A nanobody against a Chitinophaga BACON domain-containing protein

Target, a BACON domain-containing protein from an unclassified Chitinophaga: MCNLKRYSRIAASVGLIFSLATACKKDNMPVKPVPAAFTATMKHNGSFAASGGKDTVVITAGTDGWWVTIPTASTSWCAVTQAYGAGNFQLPVTIGANTTGAARQVIITLNPSYNLPKVAITLNQSN

Starting nanobody, numbered sequentially along the chain: DVQLQASGGGSVQAGGSLRLSCVASQNVSSFIFLGWYRQVPGSQRERVALILGDFIHYAGSVEGRFTISRDNAKNSIYLQMNNLKPEDSAVYYCRAADDDDYWGQGTQVTVSS

Here is the predicted structure of the unmutated complex.
Amino acid sequence: MCNLKRYSRIAASVGLIFSLATACKKDNMPVKPVPAAFTATMKHNGSFAASGGKDTVVITAGTDGWWVTIPTASTSWCAVTQAYGAGNFQLPVTIGANTTGAARQVIITLNPSYNLPKVAITLNQSN
Amino acid sequence: DVQLQASGGGSVQAGGSLRLSCVASQNVSSFIFLGWYRQVPGSQRERVALILGDFIHYAGSVEGRFTISRDNAKNSIYLQMNNLKPEDSAVYYCRAADDDDYWGQGTQVTVSS
């Protein structure tokens, strides 16, 4: 009787793709499941006109908790509706009008509570 | 820079209790995420309990026996561990995170049958 160890794939959005298949020659033994992959992507493309607007972060977290961090320098013009949550979620993002005269960008970070890679998302706004 | 000091580990018999403490060098109220993890040599560090904003979650193996809490006045995070079992033996680590991610040095818990 052979026990085939199967792991959940880590999502490719951060360039970490690894599949582990273990060929075995012995008894079926239970394997410890790995945590589900953590992914976060923009519903649209995360690009905004100078007038601003809204987009959505599509979070895939399974049963994991997560929180979002926004650089303090950008919190006056980049906002989310909640700083934390659990499970799969569509997180609204609002970008305020750009009156600076120059294109600007912010990198927001989605953080999983499991020891999985964080996901960085770049949001761009024209002038 | 934030430092976390974990303490309160030790040896107890099965069925016993321990209370782990983790003292932070800054206000624990400033972190969105607070957690306790444990690790047996040769295994990955497993999540035991967390506070995320107003949300509290426990691993299934410890639910009903362990309680995570914080005391903002003492800049401390606690893990009350009741009805301990030999499989709870591990090094326990506290974690505090927001933009940055901080870990304590660990405290050993050993439960004998």

All structures and outcomes here are computed from predictions of the interface, not measured.

Round 1. The binder takes tyrosine in place of Phe33, which rests against target Trp67 and Ser113, and arginine in place of Asp98, whose backbone hydrogen-bonds to Trp67. The pair is expected to hurt. The variant has no reliable placement on the target, so the cause is unclear, and the starting design stays.

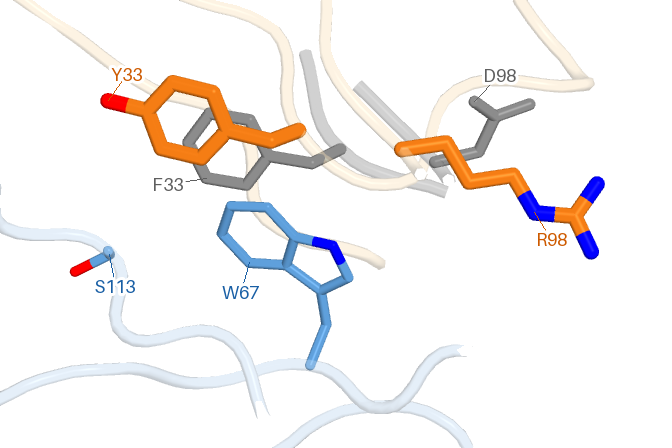
Tyrosine in place of Phe33 and arginine in place of Asp98 near target Trp67 and Ser113, with old side chains gray, new ones orange and target residues blue. The close-ups each come from a single predicted structure, whose polar contacts are dashed; the text goes by what most predictions agree on, which may be fewer bonds.

Round 2. In the binder's CDR2 loop, asparagine goes in place of His57 and histidine in place of Tyr58. Neither old residue touches the target consistently. The modelled interface deteriorates sharply. The binding position becomes uncertain, which direct contacts do not explain.

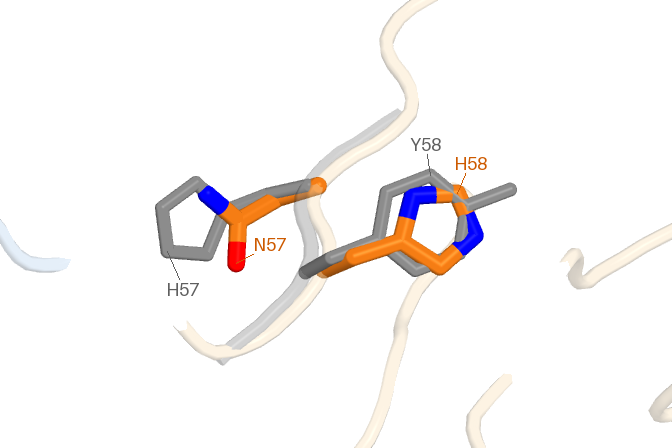
Asparagine in place of His57 and histidine in place of Tyr58, laid onto the earlier pose, with no target residue close enough to draw.

Round 3. The binder's CDR3 gets glycine in place of Ala97, which lies against target Trp67, and glutamate in place of Asp99, which meets target Thr69. This is predicted to diminish binding greatly. No dependable pose emerges. Glycine may cost a small nonpolar contact and loosen the loop, though its effect is not isolated.

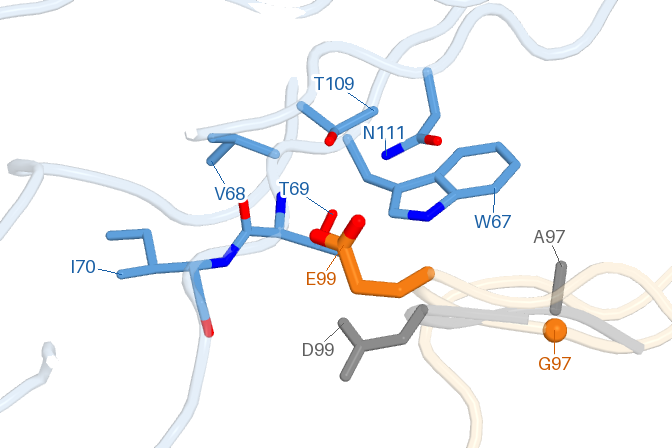
Glycine in place of Ala97 and glutamate in place of Asp99, laid onto the earlier pose near target Trp67, Thr69 and Asn111.

Round 4. The swaps are threonine in place of binder Gly53, which grazes target Tyr84, and glutamate in place of Asp98, with its backbone bond to target Trp67. They are expected to hurt badly. The model cannot settle on a complex, perhaps because position 53 has little room for a side chain.

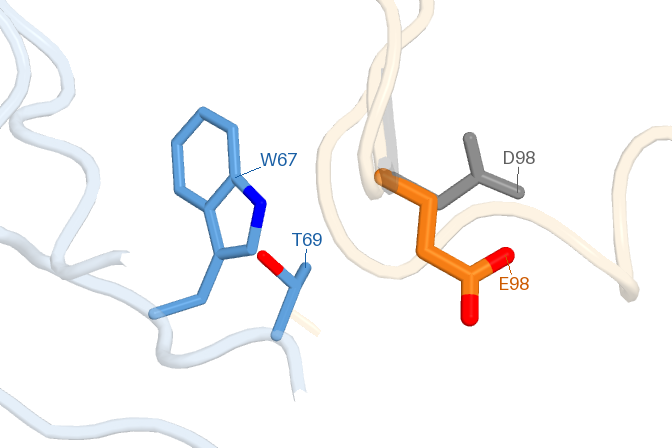
Glutamate in place of Asp98, laid onto the earlier pose beside target Trp67 and Thr69.

Round 5. The binder receives tyrosine in place of Phe33, next to target Trp67 and Ser113, and serine in place of Gly53, near target Tyr84. Again the modelled interface deteriorates severely, leaving the pose in doubt. Glycine allows backbone angles that even serine finds costly, which may matter in this loop.

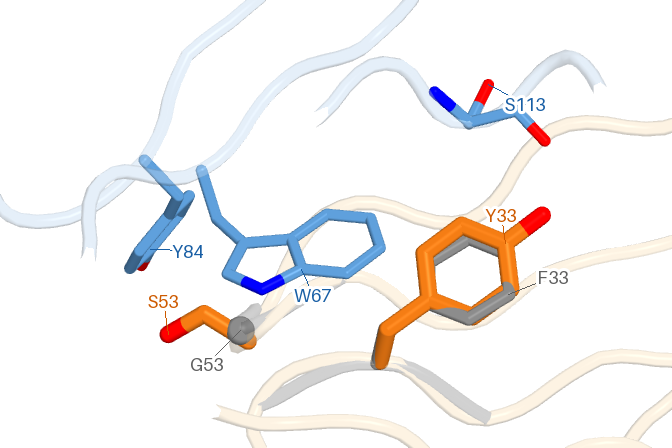
Tyrosine in place of Phe33 and serine in place of Gly53, laid onto the earlier pose near target Trp67, Tyr84 and Ser113.

Round 6. Phenylalanine comes in place of binder Leu52, which nestles against target Gly65, Trp66, Trp67 and Tyr84, and isoleucine in place of Ala97, also on Trp67. Binding is predicted to diminish steeply. No trustworthy arrangement is found. Both swaps add bulk beside the same tryptophan, so crowding is plausible.

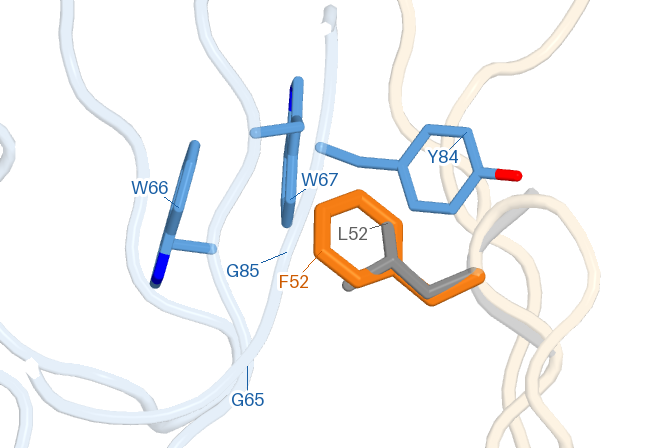
Phenylalanine in place of Leu52, laid onto the earlier pose among target Gly65, Trp66, Trp67 and Tyr84.

Round 7. The binder takes asparagine in place of Ile32, histidine in place of Phe33, methionine in place of Gly53 and tyrosine in place of Asp98. Ile32 touches target Trp67, Ala83 and Tyr84, Phe33 meets Trp67 and Ser113, Gly53 skims Tyr84, and Asp98 bonds to Trp67 through its backbone. The set is expected to hurt a great deal. The pose is unresolved, and a more polar CDR1 may suit the target's aromatic patch poorly.

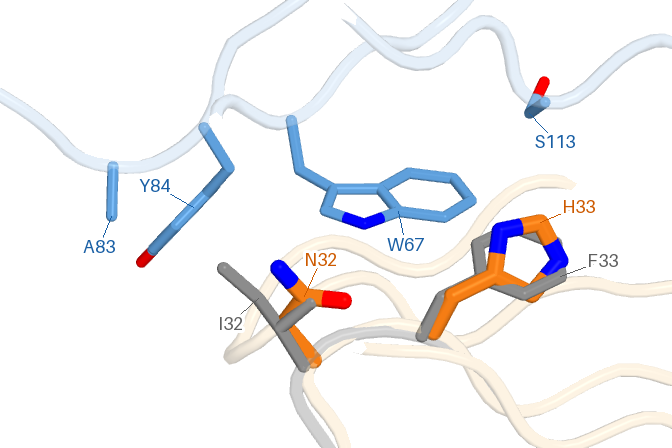
Asparagine in place of Ile32 and histidine in place of Phe33, laid onto the earlier pose near target Trp67, Ala83, Tyr84 and Ser113.

Round 8. This variant has proline in place of Ile32, tyrosine in place of Phe33, phenylalanine in place of Gly53 and glutamate in place of Asp99. The first two old residues share target Trp67, Gly53 borders target Tyr84, and Asp99 contacts target Thr69. The modelled interface deteriorates heavily, with no credible docking. Losing isoleucine's reach or glycine's compactness could be responsible.

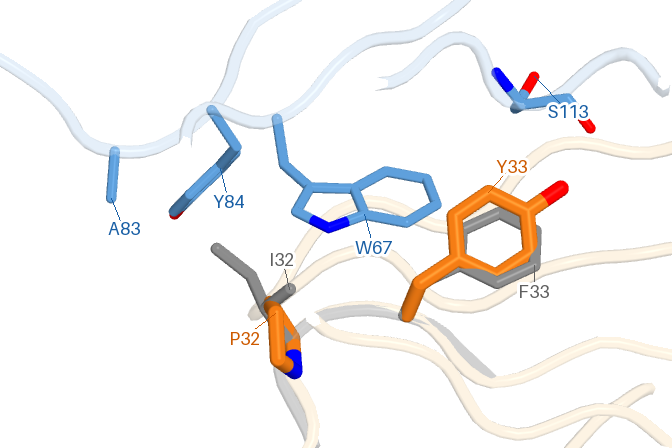
Proline in place of Ile32 and tyrosine in place of Phe33, laid onto the earlier pose near target Trp67, Ala83, Tyr84 and Ser113.

Round 9. The binder gets lysine in place of Leu50, asparagine in place of His57, histidine in place of Tyr58 and arginine in place of Asp98. Leu50 only brushes target Ser113, His57 and Tyr58 have no stable partner, and Asp98 makes its backbone bond to target Trp67. The combination is predicted to boost binding greatly and becomes the best design so far. Lys50 forms a salt bridge with target Asp64 and a hydrogen bond to Ser113. Arg98 keeps the backbone bond, while positions 57 and 58 still lack steady contacts. The pose shifts, so that binder Tyr37 and Arg45 reach target Asn115, binder Arg47 bonds to the Ser113 backbone, and binder Asp99 loosens from target Thr69. A positive charge beside Asp64 is a likely contributor, but lysine is never tested alone.

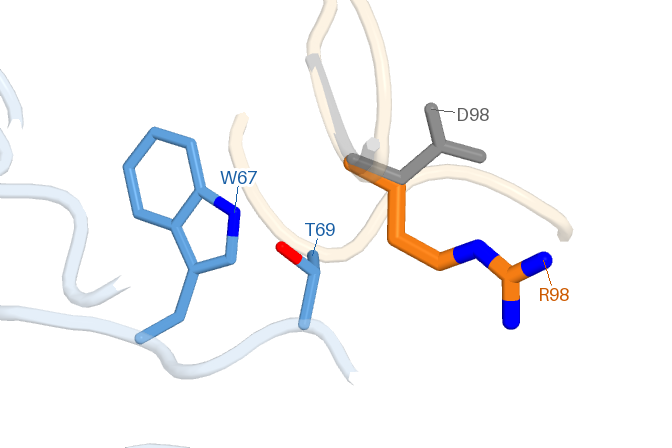
Arginine in place of Asp98 near target Trp67 and Thr69, with the old binder laid onto the new pose.

Round 10. The new design receives phenylalanine in place of Gly53, at the edge of target Tyr84, and aspartate in place of Asn57, which has no lasting contact. These swaps are expected to hurt severely. The pose turns unreliable, consistent with limited space at position 53, though the added charge could also matter.

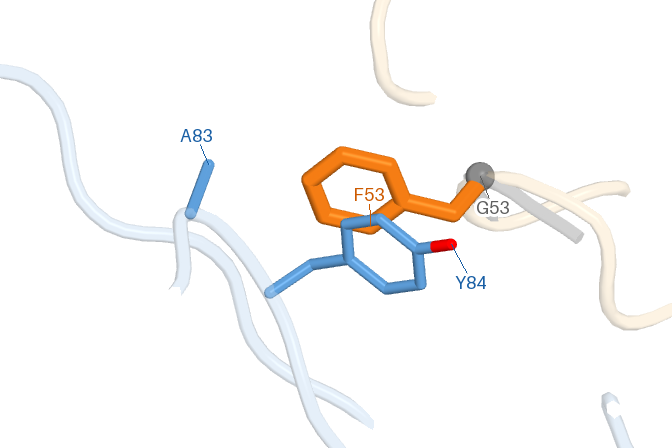
Phenylalanine in place of Gly53, laid onto the earlier pose beside target Ala83 and Tyr84.

Round 11. The binder carries valine in place of Ile32, arginine in place of Lys50, phenylalanine in place of Leu52 and serine in place of Gly53. Lys50 engages target Asp64 and Ser113, while the others adjoin target Tyr84, with Ile32 and Leu52 also on Trp67. Predicted binding diminishes sharply, and the complex is left undetermined. Charge and polarity change little, so shape may be the problem.

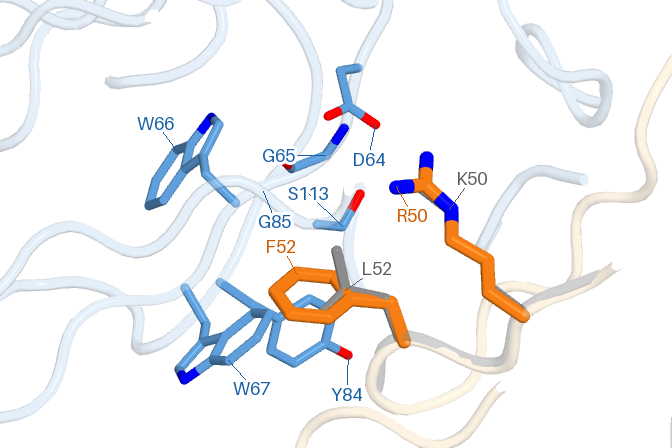
Arginine in place of Lys50 and phenylalanine in place of Leu52, laid onto the earlier pose near target Asp64, Trp67, Tyr84 and Ser113.

Round 12. The swaps put methionine in place of Phe33, phenylalanine in place of Leu52, methionine in place of Ile56 and glutamine in place of Asp101. Phe33 and Leu52 flank target Trp67, Ile56 has no regular partner, and Asp101 forms a salt bridge with target Lys118. The modelled interface deteriorates greatly. No firm pose remains, possibly through altered packing around Trp67 or loss of the charge pair.

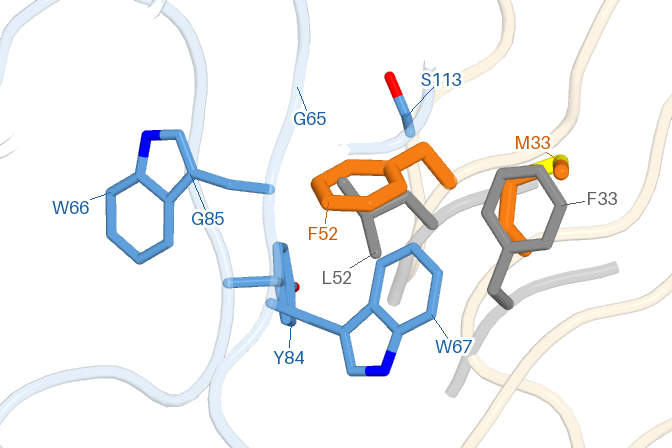
Methionine in place of Phe33 and phenylalanine in place of Leu52 near target Trp66, Trp67, Tyr84 and Ser113.

Round 13. The binder takes tyrosine in place of Phe33, against target Trp67 and Ser113, and glutamate in place of Asp99, now only faintly touching target Thr69 and Lys118. The pair is expected to help, and both swaps join the best design so far. Tyr33 keeps the ring contacts and adds a hydrogen bond to the Ser113 backbone. Glu99 rests on Thr69 and makes a backbone hydrogen bond with Lys118. Binder Asn57 gains target Met29, while binder Tyr37 and Arg45 release target Asn115. The added hydroxyl and longer reach may both contribute. Both swaps appear in earlier losing variants, so their value seems to depend on the surrounding sequence.

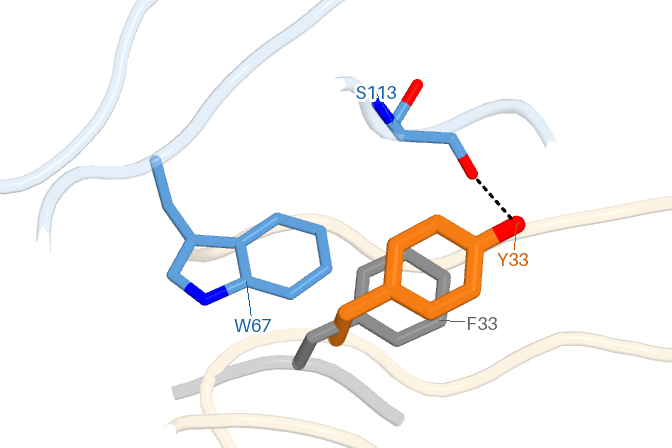
Tyrosine in place of Phe33 beside target Trp67 and Ser113.

Round 14. Proline goes in place of binder Ile32, which spans target Trp67, Ala83 and Tyr84, and serine in place of Arg98, whose backbone bonds to Trp67. This is predicted to diminish binding substantially. In a shifted pose, Ser98 keeps the backbone bond, but Pro32 touches only Trp67. The lost packing against Ala83 and Tyr84 is a likely cost.

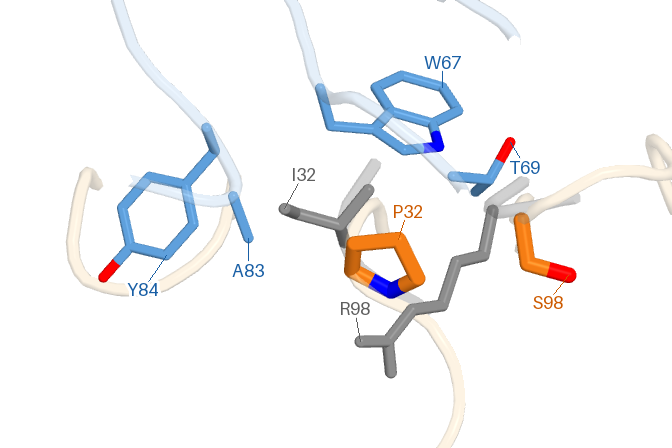
Proline in place of Ile32 and serine in place of Arg98 near target Trp67, Thr69, Ala83 and Tyr84.

Round 15. CDR2 receives glutamate in place of Leu52, seated on target Gly65, Trp66, Trp67 and Tyr84, and serine in place of Phe55, which covers target Tyr84, Gly85 and Ala86. The swaps are expected to hurt badly. No convincing complex forms, probably because charged and small polar side chains cover this largely nonpolar surface poorly.

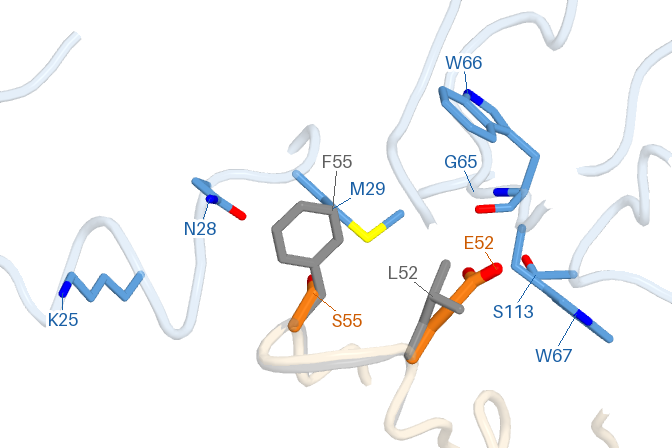
Glutamate in place of Leu52 and serine in place of Phe55, laid onto the earlier pose near target Met29, Gly65, Trp66 and Trp67.

Round 16. The binder has valine in place of Ile56, which grazes target Lys26, and glutamine in place of Asp101, now in light contact with target Lys118. The modelled interface deteriorates markedly. The pose moves, neither new residue holds a contact, and binder Asn57 leaves target Met29. Losing a negative charge near Lys118 may matter, but such faint contacts do not fully explain the drop.

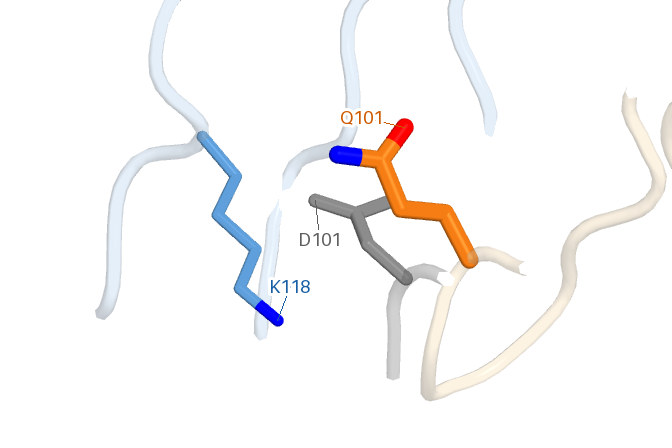
Glutamine in place of Asp101 near target Lys118.

The best design overall comes from round 13 and carries Tyr33, Lys50, Asn57, His58, Arg98 and Glu99. It is predicted to bind far better than the start, with a confidently modelled interface.

Final sequence: DVQLQASGGGSVQAGGSLRLSCVASQNVSSFIYLGWYRQVPGSQRERVAKILGDFINHAGSVEGRFTISRDNAKNSIYLQMNNLKPEDSAVYYCRAAREDDYWGQGTQVTVSS

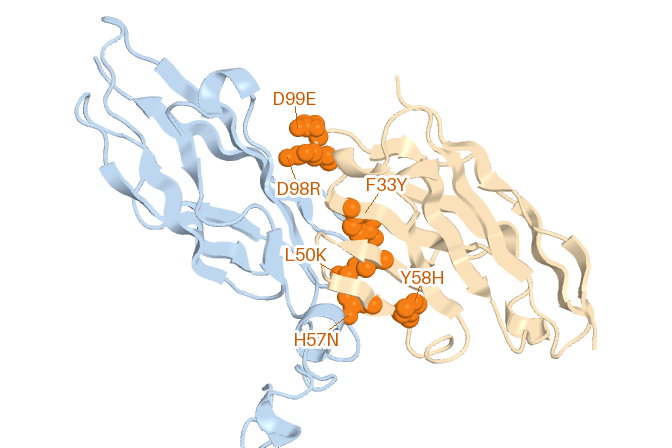
The final complex, with the target pale blue, the binder pale orange and side chains that differ from the start as orange spheres.

The predictions favor close nonpolar coverage of the target's Trp67 and Tyr84. Binder Ile32 and Leu52 touch both, Tyr33 and the small Ala97 lie against Trp67, and Phe55 covers the target strand from Tyr84 to Ala86. Binder Asp54 adds hydrogen bonds to Tyr84.

Beside that patch, the models favor positive charges and hydrogen-bond donors. Binder Arg47 and Lys50 pair with target Asp64, while binder Tyr33, Arg47 and Arg95 bond to the backbone of target Ser113. In CDR3, position 98 bonds to target Trp67 through its backbone, whether it holds aspartate, arginine or serine, and Glu99 reaches target Thr69 and Lys118.

The predictions argue against any of the tested side chains at binder position 53, an aromatic or charged residue at 52, and replacing Ile32, Ala97, Phe55 or Asp101. Every swap is tested alongside others, so these cautions are inferences from combinations.